The target is a T2SS substrate NttA domain-containing protein from Gammaproteobacteria.

Target sequence: MKNIIFTTLLLASVSIQAQEVSKEQWVAGMKTALPAHFCQQAQYFRQCFNVTAIECEEVAASTTRICLNELNSQIPITLVQPRDGTMWGSKVGACAGTAYETSLIRKRIANDKCNNISNWQ

Starting minibinder: DEEVEEFFRKAREALREILEESDNEKAKEIIREFLAYADEIEEEVESMGSPRERRRKMSFFIIELYIRLIIAGVHDEEIIEELRKILQ

Predicted structure:
């Protein structure tokens, strides 16, 4: 009987920290992770715009912040990962990507690769 | 879809390799949690009508793992680089 109780407690303690993050922690993570992802060398936002890595990250950081603010009231106070972050991250990413394109429309590179949207995320 | 299946096959393979090689127990616990949801996320991605939405959600499965690791204080460069390779 004693061993069964200890085993159950160990399993319960392992799962709680891995599943939940606060909105504040998640938002701070997104502000770093999303611009870094957008501006990797192979990404659409680097390959298809006439920007430096620094300019890409500056614009992506700005649009990420704007989109996080726009969606703020909808994002749950606690996110259960990976499902909640994947869903809300996709919404923020779509918003930020559109804003990035609009901000940098005059720097967009038009070629066959860039103009075929199915090549890109 | 073949693209979705290939992405999740590669992602699972890379994540399982990290579980076998890494000594970082906090990182491994987080990765196990993400692997446990991979089938559900793959099904959701396959049900999406837009290829662009599918690719975005696939990318965010990995991006959210990265965020969760950073929140936990994991700064292992080998793990971070493996995640970046999945996203290429």
């Amino acid at each position: 009987m004693k061993n069964i109780i200890f085993t159950t407690l160990l399993l319960a303690s392992v799962s709680i920290q891995a599943q939940e993050v606060s909105k504040e922690q998640w938002v701070a993570g997104m502000k770093t992770a999303l611009p870094a992802h957008f501006c990797q060398q192979a990404q659409y936002f680097r390959q298809c715009f006439n920007v430096t890595a620094i300019e890409c990250e500056e614009v992506a950081a700005s649009t990420t912040r704007i989109c996080l603010n726009e969606l703020n009231s909808q994002i749950p106070i606690t996110l259960v990962q990976p499902r909640d972050g994947t869903m809300w991250g996709s919404k923020v990413g779509a918003c930020a990507g559109t804003a990035y394109e609009t901000s940098l429309i005059r720097k967009r590179i038009a070629n066959d690769k860039c103009n075929n949207i199915s090549n890109w995320q | 879809d073949e693209e979705v299946e290939e992405f999740f096959r590669k992602a699972r393979e890379a994540l399982r390799e990290i579980l076998e090689e890494s000594d970082n127990e906090k990182a491994k616990e987080i990765i196990r949690e993400f692997l446990a949801y991979a089938d559900e996320i793959e099904e959701e991605v396959e049900s999406m009508g837009s290829p662009r939405e599918r690719r975005r959600k696939m990318s965010f499965f990995i991006i959210e793992l990265y965020i969760r690791l950073i929140i936990a204080g994991v700064h292992d460069e080998e793990i971070i680089e493996e995640l970046r390779k999945i996203l290429q």

All structures and binding outcomes here are computed predictions, not laboratory measurements.

Does changing the binder's tyrosine 37 to phenylalanine gain or lose affinity? Tyr37, in the second helix, rests against the target's Pro82.

The mutant is predicted to gain affinity and becomes the reference, the design that later mutants build on and are compared with. Phe37 keeps the proline contact, although the binder's Glu44 loses its salt bridge to the target's Arg83. The hydroxyl may be an unhelpful extension beside a nonpolar proline ring.

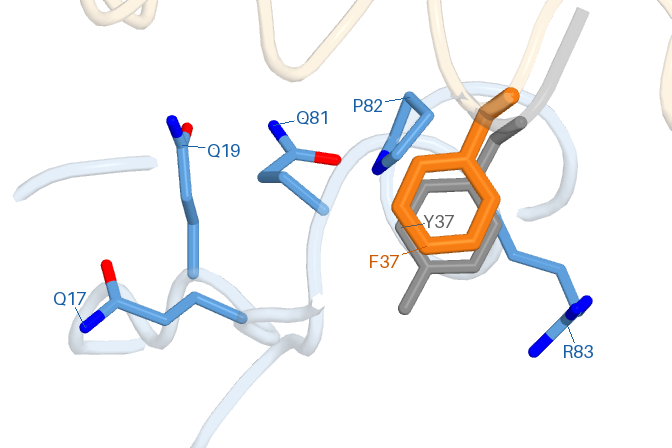
Tyrosine 37 to phenylalanine near the target's Gln81, Pro82 and Arg83, with the old side chain gray, the new one orange and target residues blue. Dashes in these pictures mark polar contacts in a single prediction; the text goes by what most predictions agree on, which may be fewer bonds.

What happens to binding on changing the binder's phenylalanine 37 to serine, removing the ring that lies on the target's Pro82?

Predicted binding stays about level, so Phe37 remains. Serine still touches Pro82, and the salt bridge from the binder's Glu44 to the target's Arg83 returns. An aromatic ring seems optional here.

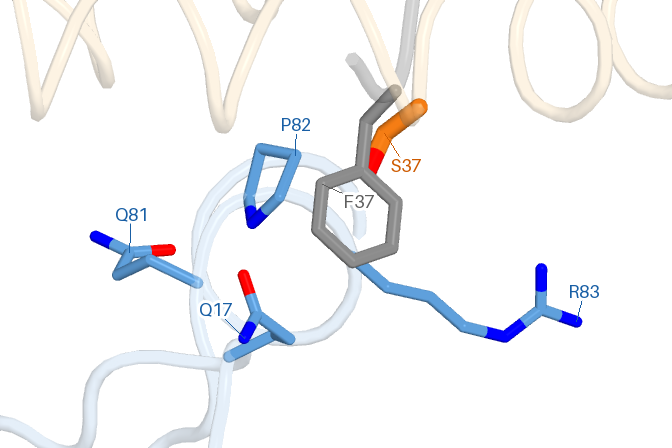
Phenylalanine 37 to serine, beside the target's Gln81, Pro82 and Arg83.

Is arginine 68 to histidine beneficial, detrimental or neutral? This residue of the binder's third helix lies along the target's Gln19 and hydrogen-bonds to it.

It is predicted to be detrimental and is dropped. His68 meets the target's Gln81 instead. The binder's Arg84 picks up the target's Gln40, while its Arg52 stops packing against Gln121. A short, rigid ring probably cannot reach Gln19 as a long, flexible chain can.

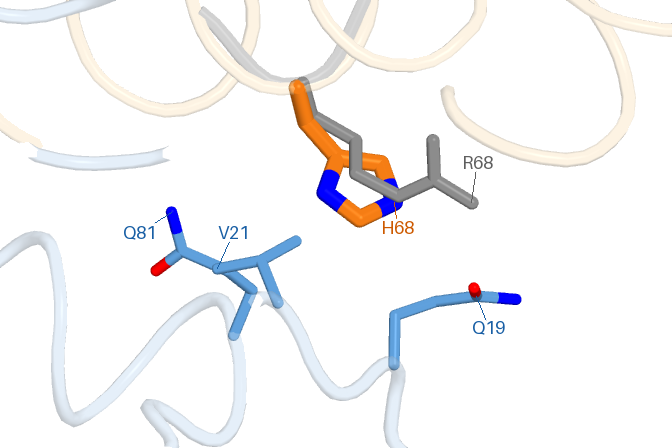
Arginine 68 to histidine, with the target's Gln19, Val21 and Gln81.

How do arginine 56 to valine and isoleucine 67 to glutamine together alter recognition? In the binder's third helix, Arg56 contacts the target's Ser90 and Ala94, while Ile67 covers Gly29, Met30 and Ala33.

Predicted recognition worsens sharply, and neither replacement is kept. No reliable bound arrangement emerges. Glutamine may suit that nonpolar patch poorly, or valine may be too short; the pair cannot tell us which.

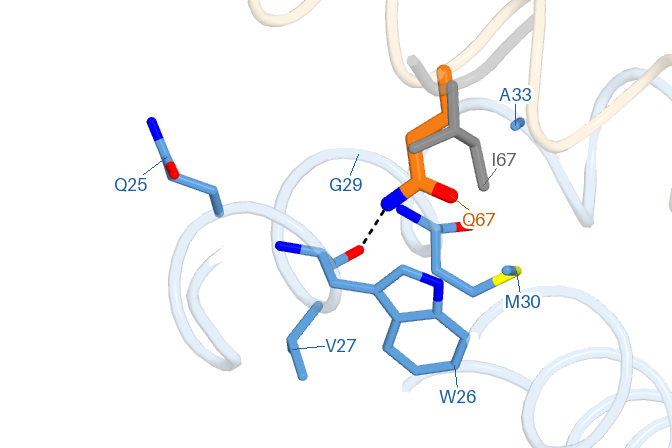
Isoleucine 67 to glutamine, facing the target's Gly29, Met30 and Ala33.

Would affinity rise or fall with phenylalanine 37 to tryptophan, which enlarges the binder's ring on the target's Pro82?

It is expected to fall, so the reference stands. Trp37 spreads over the target's Gln19, Gln81 and Pro82. The binder's Ile41, Glu44 and Ile70 also gain contacts, but its Phe34, Arg56 and Lys57 lose the target's Pro82, Ala94 and Thr86, respectively. The bulk may shift how the helices sit.

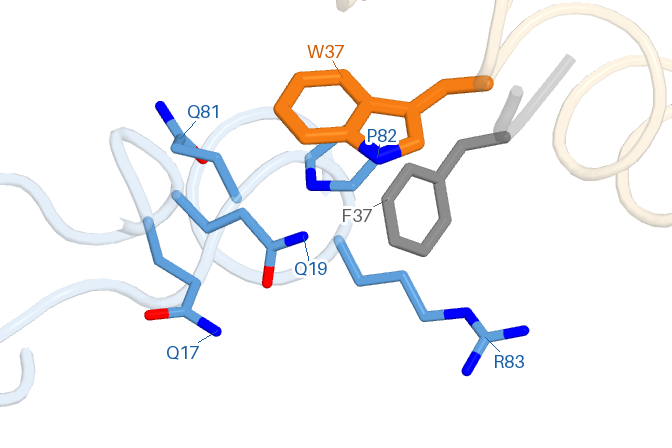
Phenylalanine 37 to tryptophan, near the target's Gln19, Gln81 and Pro82.

What does glutamate 44 to isoleucine do to binding? In the reference, this residue of the binder's second helix has no consistent target partner.

Modelled binding hardly moves, and Glu44 stays. Ile44 leans on the target's Arg83 and the binder's Ile41 reaches Pro82, but its Glu33 loses a hydrogen bond to Gln19 and its Lys57 leaves Thr86. The gains and losses plausibly cancel.

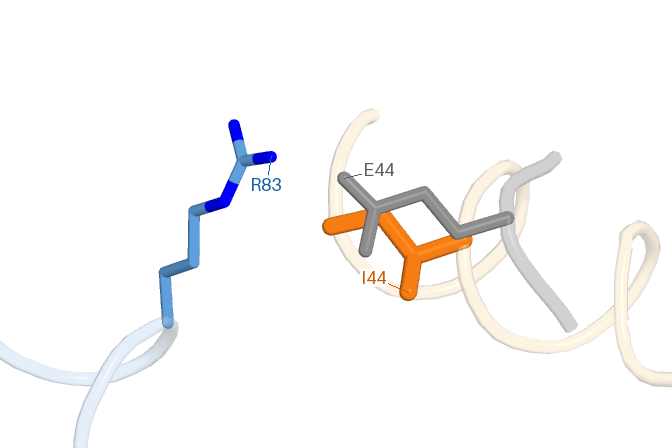
Glutamate 44 to isoleucine, next to the target's Arg83.

Which label fits glutamate 64 to valine: beneficial, detrimental or neutral? From the binder's third helix, Glu64 hydrogen-bonds to the target's Trp26 and Gln81 and presses against Trp26 and Gly85.

The prediction is strongly detrimental, and valine is discarded. The complex cannot be modelled with confidence. Valine's side chain accepts no hydrogen bonds, so it probably leaves the target's donors unsatisfied.

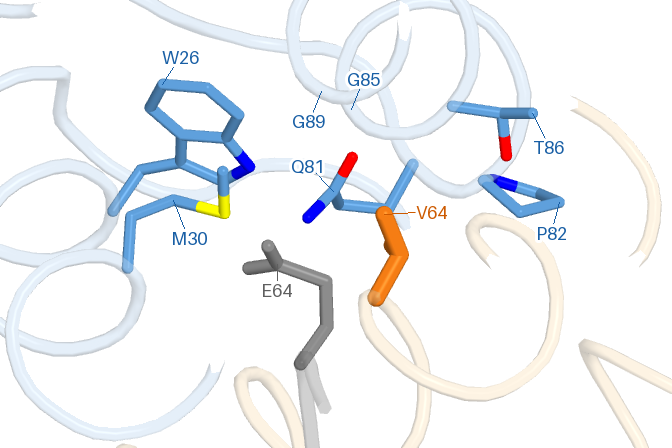
Glutamate 64 to valine, among the target's Trp26, Gln81 and Gly85.

How does recognition respond to arginine 84 to methionine? Arg84, in the binder's fourth helix, only grazes the target's Gln40.

Recognition is predicted to worsen, so Arg84 stays. The backbone of Met84 hydrogen-bonds to Gln40, while the binder's Arg68 loses its hydrogen bond to the target's Gln19. The local contacts do not readily explain the decline.

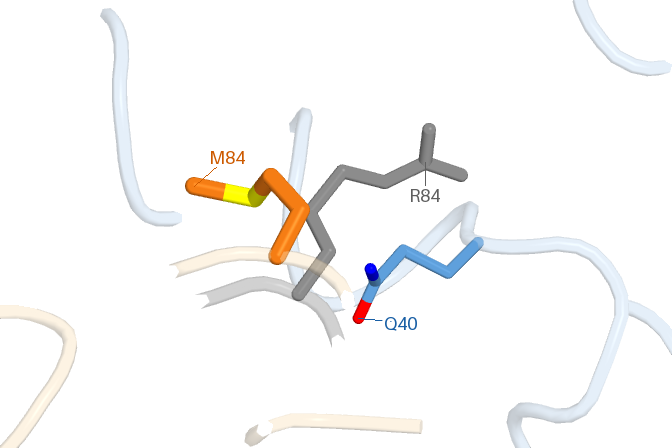
Arginine 84 to methionine, beside the target's Gln40.

Is affinity gained or lost with glutamate 29 to aspartate, at a position in the binder's second helix without lasting target contact?

Neither, according to the prediction, and the reference is unchanged. Asp29 also finds no steady partner. The binder's Glu33 and Arg68 lose their hydrogen bonds to the target's Gln19, suggesting that those bonds contribute little.

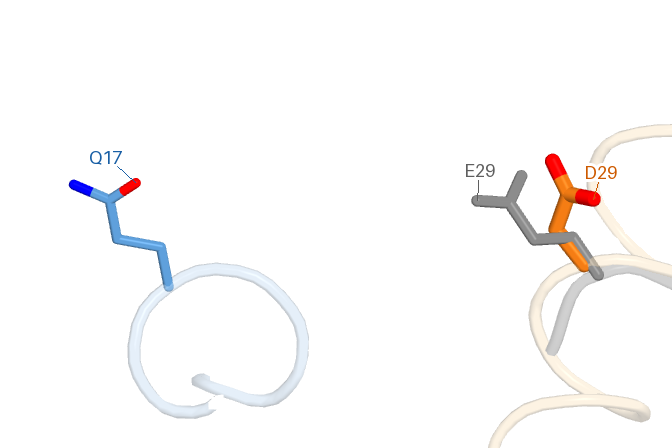
Glutamate 29 to aspartate, with the target's Gln17.

What happens to binding with glutamate 64 to aspartate, shortening the binder's acid that hydrogen-bonds to the target's Trp26 and Gln81?

Predicted binding increases, and this mutant becomes the reference. Asp64 retains both bonds and packs against Gln81 and Gly85. The binder's Ile67 now reaches the target's Trp26, its Arg68 meets Gln81, and its Arg52 forms a salt bridge with Glu101, though its Phe60 leaves Thr86. The shorter acid may let the helix settle closer while preserving the bonding that valine could not supply.

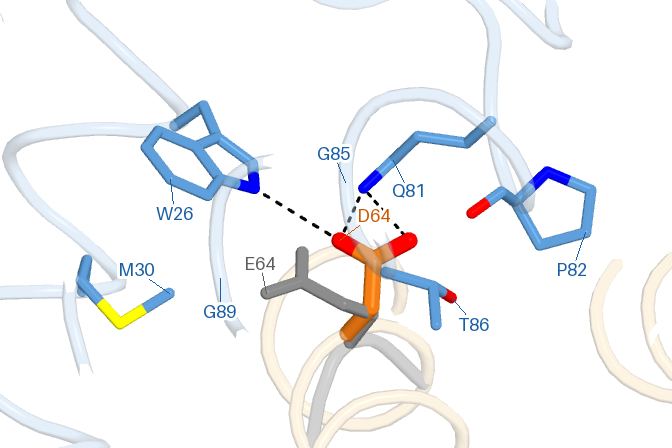
Glutamate 64 to aspartate, among the target's Trp26, Gln81, Gly85 and Thr86.

Are phenylalanine 37 to tryptophan and arginine 56 to methionine jointly beneficial, detrimental or neutral? The binder's Phe37 now touches the target's Pro82 and Arg83, and its Arg56 touches Ser90 and Ala94.

They are computed to be detrimental, and both are dropped. Trp37 holds only Pro82, while Met56 trades Ala94 for Gly93. The binder's Glu44 regains the target's Arg83, and its Phe60 regains Thr86. Tryptophan was unfavorable alone and could account for this result, leaving methionine's effect unknown.

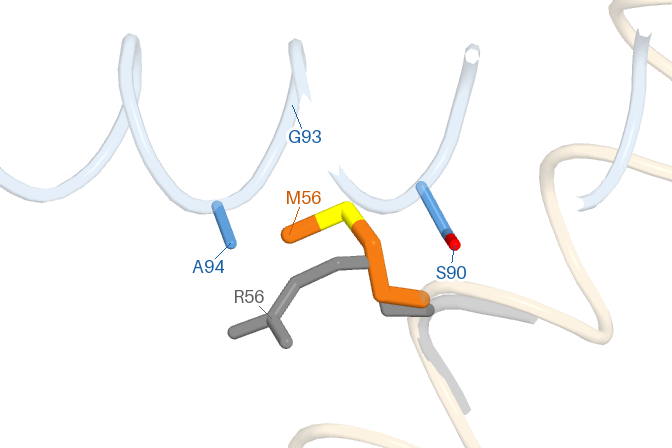
Arginine 56 to methionine, over the target's Ser90, Gly93 and Ala94.

How is recognition altered by arginine 52 to glycine with leucine 87 to aspartate? The binder's Arg52, early in the third helix, pairs with the target's Glu101 and lies against Ile117 and Gln121. Its Leu87, in the fourth, rests on the target's His37.

Predicted recognition deteriorates greatly, with no dependable placement of the binder, and the reference stands. Glycine removes a salt bridge and can loosen a helix, while aspartate puts charge into a packing contact. Either or both could be responsible.

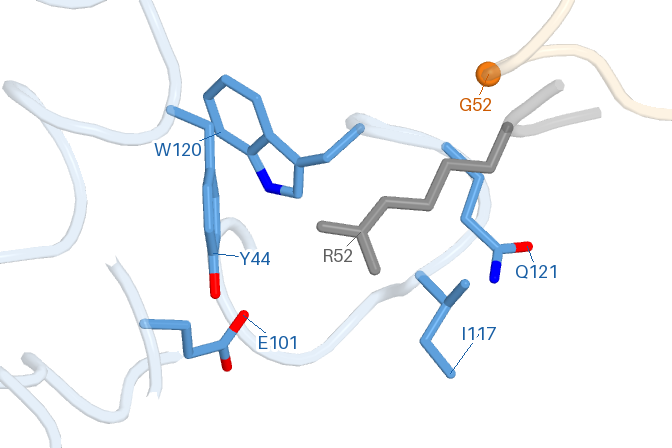
Arginine 52 to glycine, near the target's Glu101, Ile117 and Gln121.

Does combining phenylalanine 34 to isoleucine with arginine 84 to asparagine raise or lower affinity? The binder's Phe34, in the second helix, contacts the target's Pro82, and its Arg84 now packs against Gln40.

Expected affinity drops steeply, so neither is carried forward. Ile34 still touches Pro82, and Asn84 hydrogen-bonds to Gln40. However, the binder's Arg52, Phe61 and Ile67 lose the target's Glu101, Pro82 and Trp26, respectively. This suggests a wider disturbance that cannot be assigned to either replacement alone.

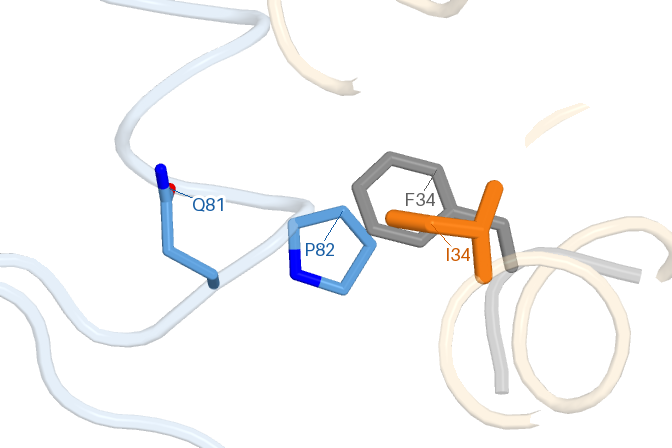
Phenylalanine 34 to isoleucine, beside the target's Gln81 and Pro82.

What becomes of binding with isoleucine 63 to threonine? Ile63, midway along the binder's third helix, sits against the target's His37.

Predicted binding decreases markedly, and Ile63 stays. Thr63 merely brushes the target's Ala33 and His37. Smaller and more polar, it probably fails to fill the space against the histidine ring.

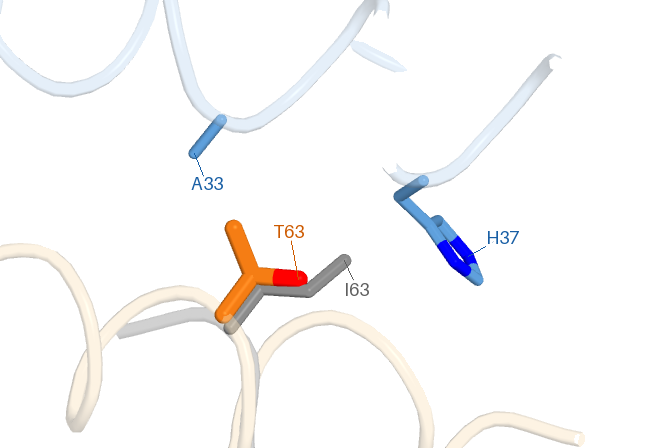
Isoleucine 63 to threonine, facing the target's Ala33 and His37.

Would you call phenylalanine 60 to serine beneficial, detrimental or neutral? This ring on the binder's third helix contacts the target's Met30, Leu34, Gly89, Ser90 and Gly93.

It is roughly neutral in the prediction, so Phe60 is retained. Ser60 hydrogen-bonds to the target's backbone at Gly85, Thr86 and Ser90. The binder's Ile63 gains the target's Met30, while its Ser59 loses a hydrogen bond to Gln121. New polar bonds may compensate for the lost nonpolar packing.

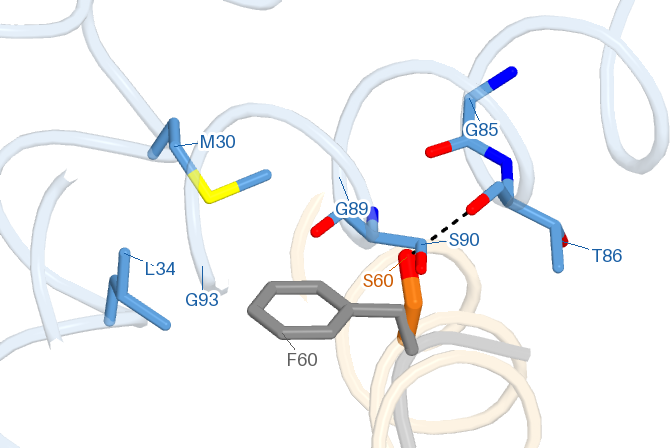
Phenylalanine 60 to serine, among the target's Met30, Leu34, Gly85, Thr86 and Ser90.

How do arginine 68 to methionine and leucine 87 to isoleucine affect recognition? The binder's Arg68 now hydrogen-bonds to the backbone of the target's Ala18 and lies along Gln19 and Gln81, while its Leu87 touches His37.

Predicted recognition improves greatly, making this mutant the reference. Met68 keeps both glutamine contacts and adds the target's Val21, and Ile87 stays on His37. The binder's Ile41 gains the target's Thr86, its Lys57 gains Ser90 and its Glu44 pairs with Arg83, while its Phe61 leaves Pro82. Methionine may offer the reach histidine lacked without arginine's charge, but the replacements are not tested separately.

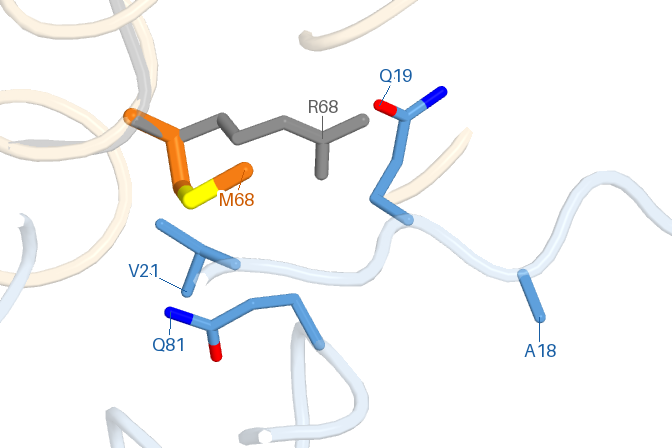
Arginine 68 to methionine, near the target's Ala18, Gln19, Val21 and Gln81.

This mutant is the best overall. Carrying Phe37, Asp64, Met68 and Ile87, it has a confidently modelled interface and is predicted to bind far better than the starting design.

Final sequence: DEEVEEFFRKAREALREILEESDNEKAKEIIREFLAFADEIEEEVESMGSPRERRRKMSFFIIDLYIMLIIAGVHDEEIIEELRKIIQ

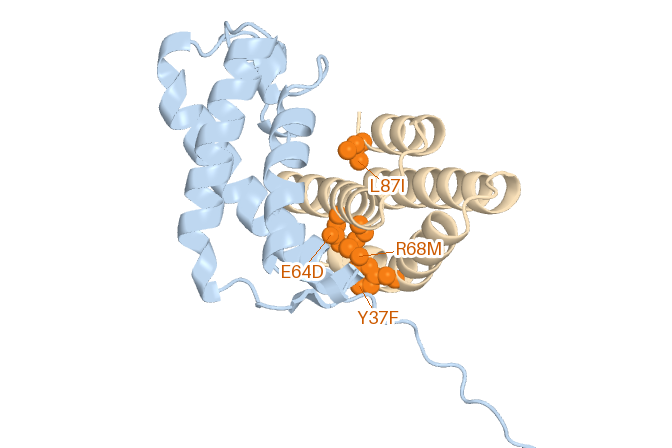
The final complex, with the target pale blue, the binder pale orange and side chains that differ from the start as orange spheres.

The predictions favor an interface carried by the binder's third helix. Position 64 wants a short acid to accept hydrogen bonds from the target's Trp26 and Gln81, and position 63 a sizeable nonpolar side chain against His37. Position 60 accepts either phenylalanine or serine. In the second helix, position 37 takes phenylalanine or serine against the target's Pro82.

Evidence from paired replacements is less certain. It favors long, uncharged methionine at binder position 68 near the target's Val21, nonpolar residues at 67 over Met30 and Ala33 and at 87 on His37, arginine at 52 opposite Glu101, and keeping the binder's Phe34 and Arg56.

The predictions argue against tryptophan at binder position 37, threonine at 63, valine at 64, histidine at 68 and methionine in place of Arg84.